User: The target is a Knr4/Smi1-like domain-containing protein from Bacillota.

Target sequence: MEWDNVFGISYQKQPGLTEAELEQFMQSWHKPLTEPEIDEIISRQRNPFPVAHPLHAQYAPFDPGLWSIPHKALPASYLDFLCYSNGGEFVNGERYFQFFSAAELRPMLLAYEFPQYMPGALPFAMDGNGNHYIWDMRMERDALEYPILVAHSGNLGYEDSIVIAGSFPELCHGTTSVDDELHG

Starting binder: MSRRERFRRIGERAARDIARIAKEDGIDLTDLTQDGTRLLFKSYMGDRYDPEDAREIYPFFLVEFWKIKKAA

A model of the two together, with the target as the first chain:
């Protein structure tokens, strides 16, 4: 695909991945959680409410030991994009993209707790206005593409998300804002 | 004023009030998960709004609340 012709504005195009970097990314992003990753997630489980607060008893920790990461092939279109630009900031009409770099993808998946709230989902970008672009990898991969959902980053859930595109190229060619799609 | 605009204003006010109350109550906003945020919102809204209205207000609350959390 000729990525130079897809986006109306490239605010922060990045150098693309080398072949070696791409191979390492494809082999690593889906690996089971490491002990350090689990420990970090557990450290964030502190009850935010003081002991005397009425909501203290209603707060329930989650168990990252139960989390799973999708073990599915990434879309070929997306891998091609990473070789063009390893993340970066782009606009097409009203549609804003802050694509994660390959190195950021797994940390972002874990930091926003996607395995807890949207099991089988994989975020790959944000819209700069508090929303995530997310592959729904629960679907049987057929054409090397997955439905793409959008959801607010603080309100993750399949119930509170919508399908915005059927493929990565379709998403990138779209021109409507995420907020209009999510709230329209 | 439209229903959407009224709900937006309610949500934004709730975000400012909840952030202020949370700070006064010693709640650490940086430790606040999605579930914790929903608990605060539900507690603040109480019985003042029916559940369907509260569900419609929540996204507007969340956008503003997220901005406040990032600024902290």
């Amino acid at each position: 695909m000729e990525w130079d012709n897809v986006f109306g504005i490239s605010y922060q195009k990045q150098p693309g991945l080398t072949e070696a970097e791409l191979e390492q990314f494809m082999q690593s992003w889906h690996k089971p959680l490491t002990e350090p990753e689990i420990d970090e997630i557990i450290s964030r489980q502190r009850n935010p409410f003081p002991v005397a607060h009425p909501l203290h008893a209603q707060y329930a920790p989650f168990d990252p030991g139960l989390w799973s990461i999708p073990h599915k092939a990434l879309p070929a279109s997306y891998l091609d994009f990473l070789c063009y630009s390893n993340g970066g900031e782009f606009v097409n009409g009203e549609r804003y993209f802050q694509f994660f770099s390959a190195a950021e993808l797994r940390p972002m998946l874990l930091a926003y707790e996607f395995p807890q709230y949207m099991p089988g989902a994989l975020p790959f970008a944000m819209d700069g206005n508090g929303n995530h672009y997310i592959w729904d990898m629960r679907m049987e991969r057929d054409a090397l593409e997955y439905p793409i959902l959008v959801a607010h980053s603080g309100n993750l859930g399949y119930e509170d998300s919508i399908v915005i595109a059927g493929s990565f190229p379709e998403l990138c060619h779209g021109t409507t804002s995420v907020d209009d799609e999510l709230h329209g | 004023m439209s229903r959407r605009e009224r709900f937006r204003r309610i949500g934004e006010r709730a975000a400012r009030d909840i952030a202020r109350i949370a700070k006064e109550d010693g709640i650490d906003l940086t430790d606040l998960t999605q579930d914790g945020t929903r608990l605060l919102f539900k507690s603040y809204m109480g019985d003042r709004y029916d559940p369907e209205d509260a569900r419609e207000i929540y996204p507007f609350f969340l956008v503003e609340f997220w901005k406040i959390k990032k600024a902290a």

Reply: All structures and binding effects here are computed predictions, not experimental measurements.

User: The first step is D25R, in the binder's first helix, where D25 rests against target H53 and hydrogen-bonds to it. By your best estimate, does it strengthen, weaken or preserve binding?

Reply: Preserves it, by this estimate. Arginine still touches H53 without the hydrogen bond, suggesting that bond is dispensable. The starting design stays.

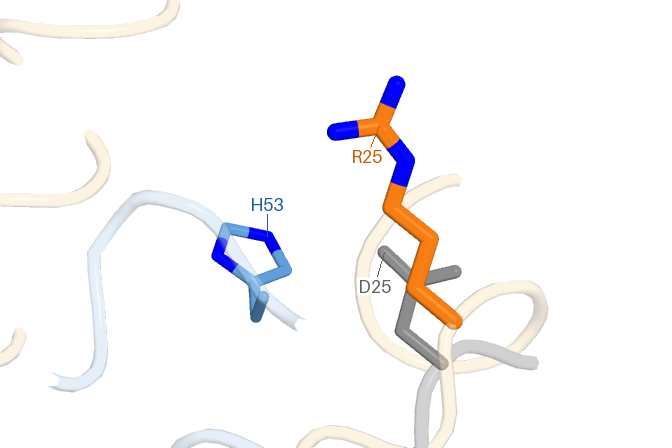
D25R beside target H53, with the old side chain gray, the new one orange and target residues blue. Throughout, dashed lines are the polar contacts of just the one model drawn; a bond that most other predictions lack is treated as absent in the text.

User: Does D25F, replacing the same aspartate at target H53, make a better binder?

Reply: No, it is predicted to be worse. No reliable bound arrangement emerges, so contacts cannot explain why.

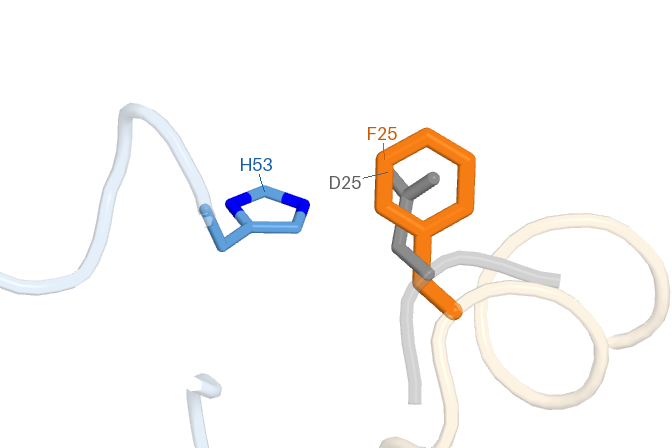
D25F beside target H53.

User: Binder loop residue D28 only grazes target P48. Is D28F likely to harm binding?

Reply: No, it is predicted to be neutral. Phenylalanine also just grazes P48, probably too peripheral to matter.

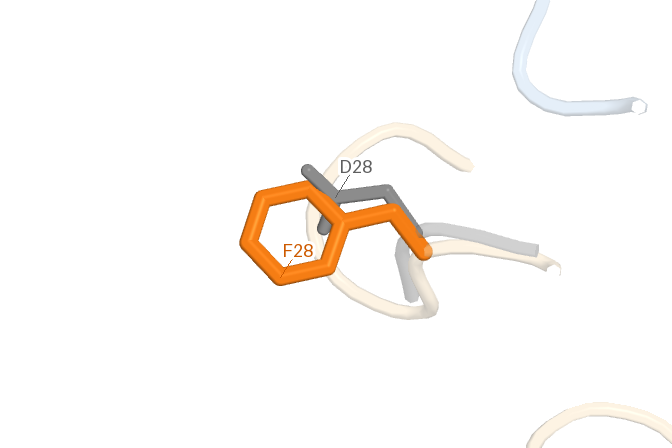
D28F, with no target residue near enough to show.

User: In the binder's third helix, P59 lies against target H183. What is your estimate for P59K?

Reply: Stronger predicted binding, so the swap is carried forward. Lysine forms a salt bridge with target D160, which binder R38 gives up. Binder D35 and Y58 gain hydrogen bonds to target Y117 and the G154 backbone, respectively. A long, positive side chain plausibly suits this acidic spot.

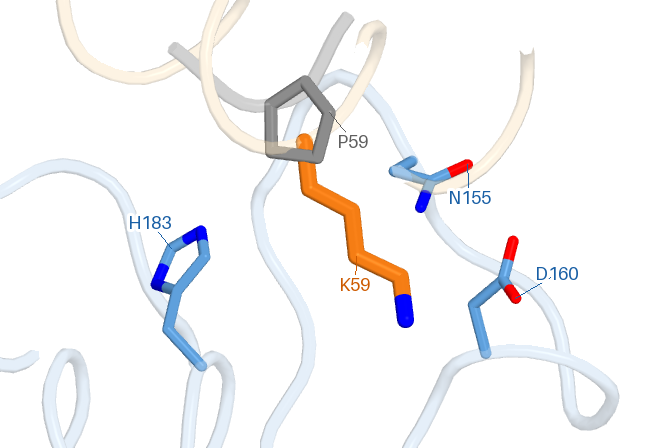
P59K with target N155, D160 and H183.

User: Binder loop residue T33 hardly reaches target Y59. Does T33N improve the binder?

Reply: Yes, by a large predicted margin, making P59K/T33N the best design so far. Asparagine settles against target Y59 and hydrogen-bonds to both it and E113. Its amide may reach polar partners that threonine cannot.

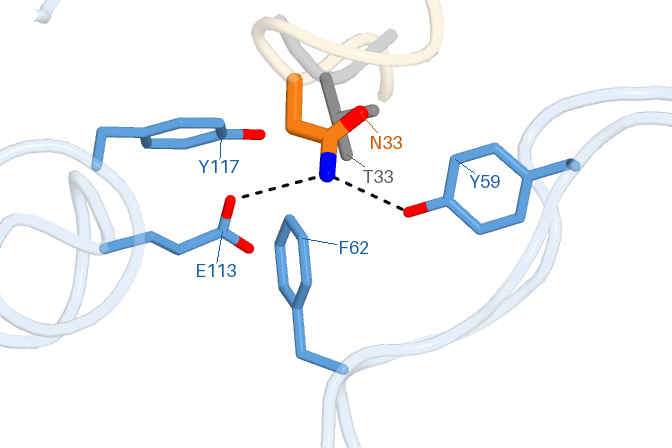
T33N with target Y59, F62, E113 and Y117.

User: W66, in the binder's third helix, covers target G130, H152, S153 and G154. Is W66T likely to hurt?

Reply: Yes, it is expected to. Threonine only skims target H152, and several hydrogen bonds elsewhere disappear. It seems too small to replace tryptophan's broad ring.

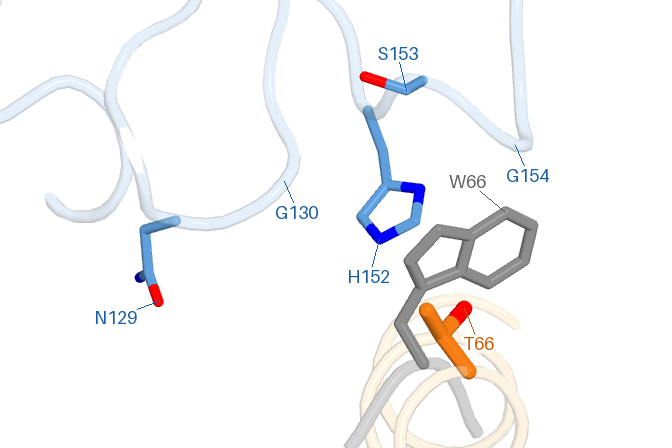
W66T with target N129, G130, H152, S153 and G154.

User: R4, in the binder's first helix, touches target H183 and hydrogen-bonds to its backbone. Does R4F strengthen, weaken or preserve binding?

Reply: Preserves it, as modelled. Phenylalanine scarcely meets H183, so that contact appears to contribute little. The binder keeps R4.

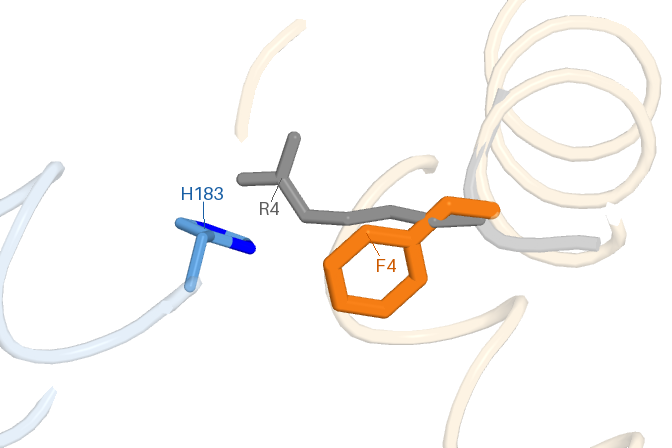
R4F beside target H183.

User: R55, in the binder's third helix, forms salt bridges with target E159 and D160. Does R55N make a better binder?

Reply: No, the prediction is about the same, and R55 stays. Asparagine only brushes D160, and binder K59 loses its bridge there too. Either these bridges are dispensable, or binder W66 compensates through new contacts with target M126 and N129.

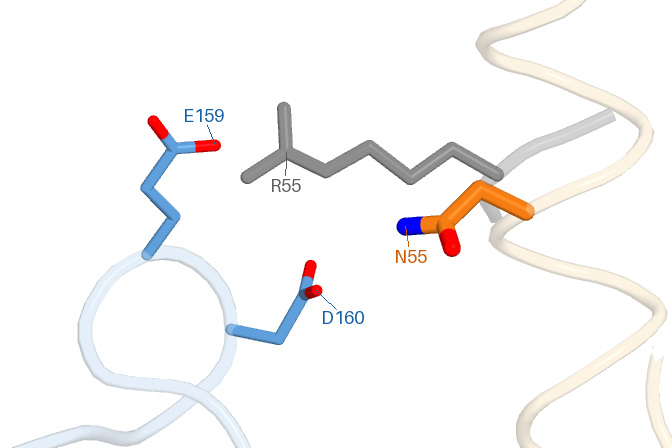
R55N with target E159 and D160.

User: Back to binder W66, lying over target G130 and H152 through G154. Is W66N likely to be harmful?

Reply: Yes, harm is predicted, so W66 remains. Like threonine, asparagine retains only a faint touch on target H152. Both small polar replacements fare worse, which points to a need for ring surface here.

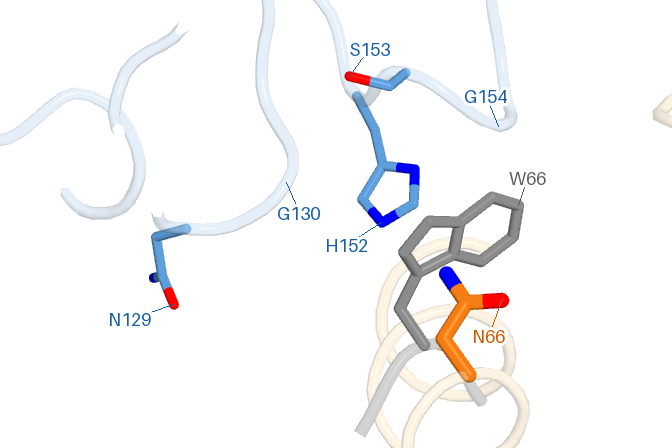
W66N with target N129, G130, H152, S153 and G154.

User: L39, in the binder's second helix, sits against target F49, Q58 and Y59. How do you estimate L39M affects binding?

Reply: It is predicted to preserve it. Methionine keeps those neighbors and adds target L55. Either hydrophobic side chain seems adequate, and leucine stays.

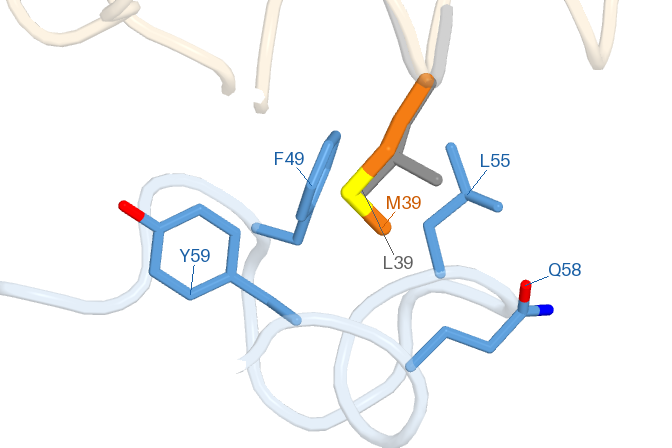
L39M with target F49, L55, Q58 and Y59.

User: L62, in the binder's third helix, contacts target H152, G154 and N155. Is the binder better with L62F?

Reply: No, it is computed to be much the same. The ring meets target Y112, H152, S153 and G154, and the binder shifts, gaining hydrogen bonds to target Y59 but losing those to H53 and H183. These changes may cancel out.

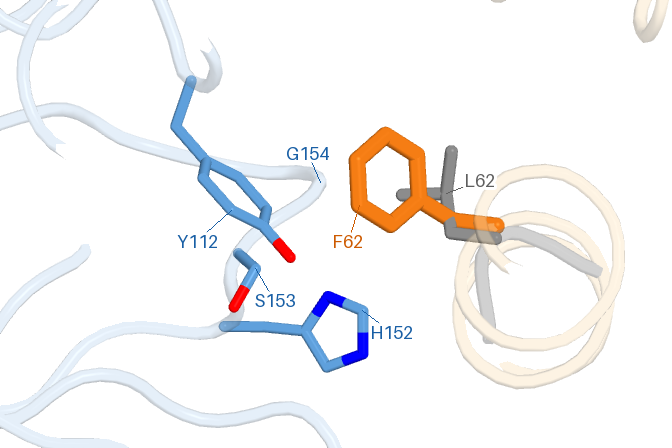
L62F with target Y112, H152, S153 and G154, the old binder overlaid on the new pose.

User: Binder L62 thus stays against target H152, G154 and N155. Is L62E likely to do harm?

Reply: No, it is expected to be neutral. Glutamate keeps those neighbors and hydrogen-bonds to H152. The position apparently tolerates quite different chemistry, though leucine is retained.

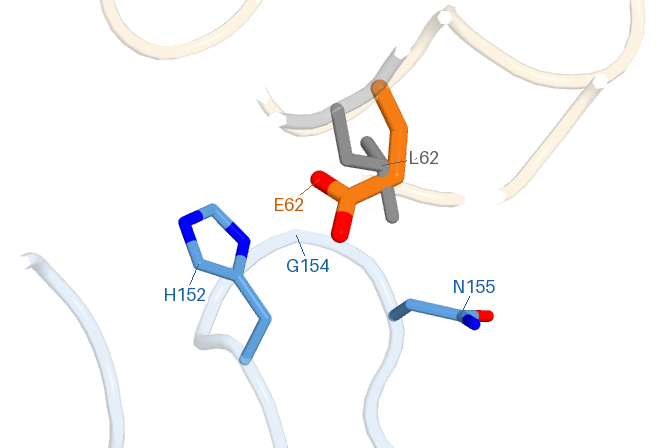
L62E with target H152, G154 and N155.

User: Binder loop residue L32 leans on target P48. Would L32Q strengthen, weaken or preserve binding?

Reply: Preserve it, by this prediction, so L32 stays. Glutamine lies against target A111 and Y112 instead, while binder I27 and D28 take up contact with target P48. The loop seems able to rearrange around the swap.

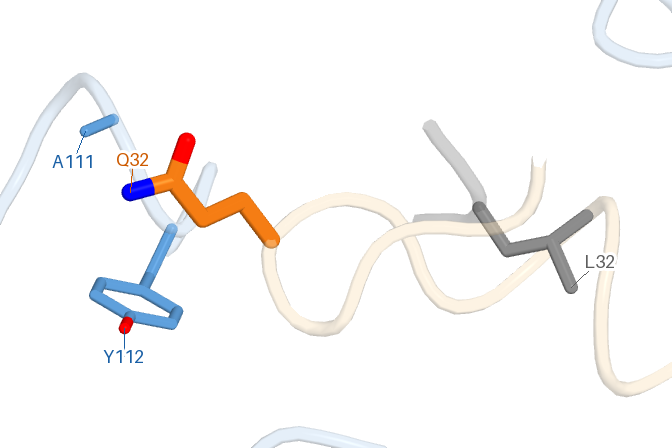
L32Q with target A111 and Y112, the old binder overlaid on the new pose.

User: This step returns to binder L39, against target F49, Q58 and Y59. Does L39Q make a better binder?

Reply: No, a worse one, as modelled. Glutamine touches target L55 and hydrogen-bonds to Q58, but leaves F49 and Y59. Since methionine is tolerated, this aromatic patch probably prefers a nonpolar partner.

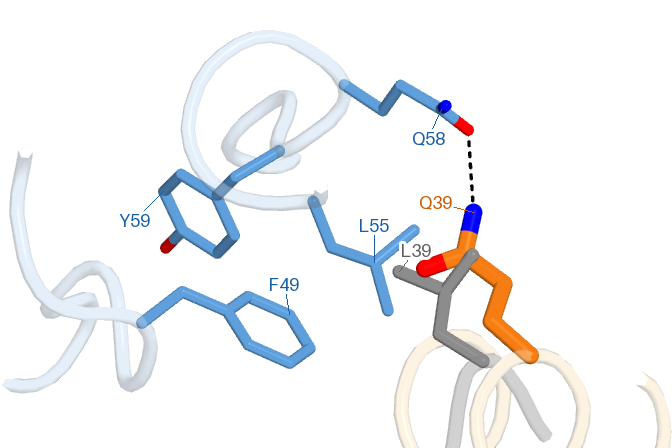
L39Q with target F49, L55, Q58 and Y59.

User: Binder K59 pairs with target D160. Is K59D likely to be harmful?

Reply: Yes, the predicted loss is large, and lysine stays. Aspartate sits against target H183, binder R38 reclaims the D160 bridge, and hydrogen bonds to target E113 and G154 vanish. Losing the lysine's bridge is tolerated in R55N, so repulsion between aspartate and D160 may be the greater problem.

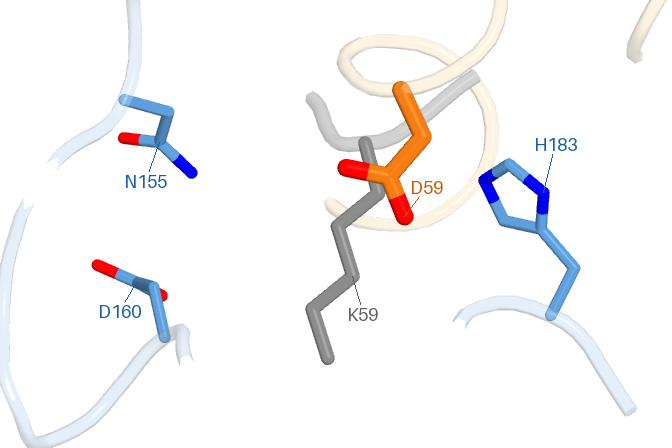
K59D with target N155, D160 and H183.

User: G36, in the binder's second helix, makes only glancing contact with target P48, F49 and Y59. What is your estimate for G36T?

Reply: It strengthens predicted binding and joins the best design so far. Threonine nestles against all three, probably filling space that glycine leaves empty. Binder D31 gains contact with target R46 and P48, and binder W66 with target Y112, although binder N33 loses its hydrogen bonds to target Y59 and E113.

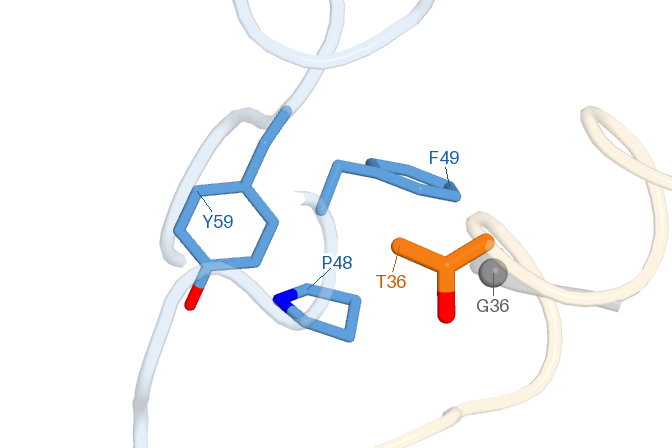
G36T with target P48, F49 and Y59.

User: Binder loop residue I27 presses against target F49 and H53. Does I27Q improve the binder?

Reply: No, it is predicted to be far worse. Glutamine leaves both rings and merely grazes target P48, while binder D25 and D31 lose contact with target H53 and R46, respectively. Isoleucine likely acts as a hydrophobic anchor for the loop.

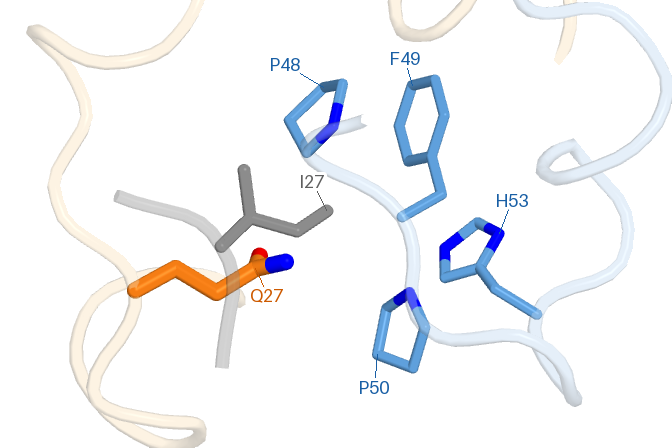
I27Q with target P48, F49, P50 and H53.

User: Which design is best overall?

Reply: T33N/G36T/P59K, which is predicted to bind far better than the start and has a confidently modelled interface.

Its sequence: MSRRERFRRIGERAARDIARIAKEDGIDLTDLNQDTTRLLFKSYMGDRYDPEDAREIYKFFLVEFWKIKKAA

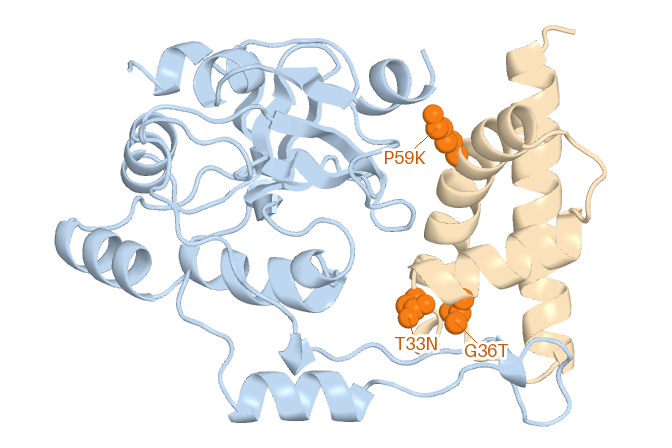
The final complex, with the target pale blue, the binder pale orange and the T33N/G36T/P59K side chains as orange spheres.

User: What does this target want from a binder?

Reply: The predictions favor close packing on two target patches. Around P48, F49, H53 and Y59, they favor a hydrophobic binder residue such as isoleucine at 27, threonine over glycine at 36, and leucine or methionine at 39. Around target Y112 and H152 through N155, they favor the binder's large aromatic W66, while position 62 accepts leucine, phenylalanine or glutamate. Binder Q34, R38 and Y58 supply hydrogen bonds there, though no swap tests them.

Asparagine at binder position 33 and lysine at 59 are also favored, but neither is among the final design's main contacts, so their benefit may not rest on particular bonds. The predictions argue against glutamine at binder positions 27 and 39, small polar residues at 66, phenylalanine at 25, and a negative charge at 59, near target D160.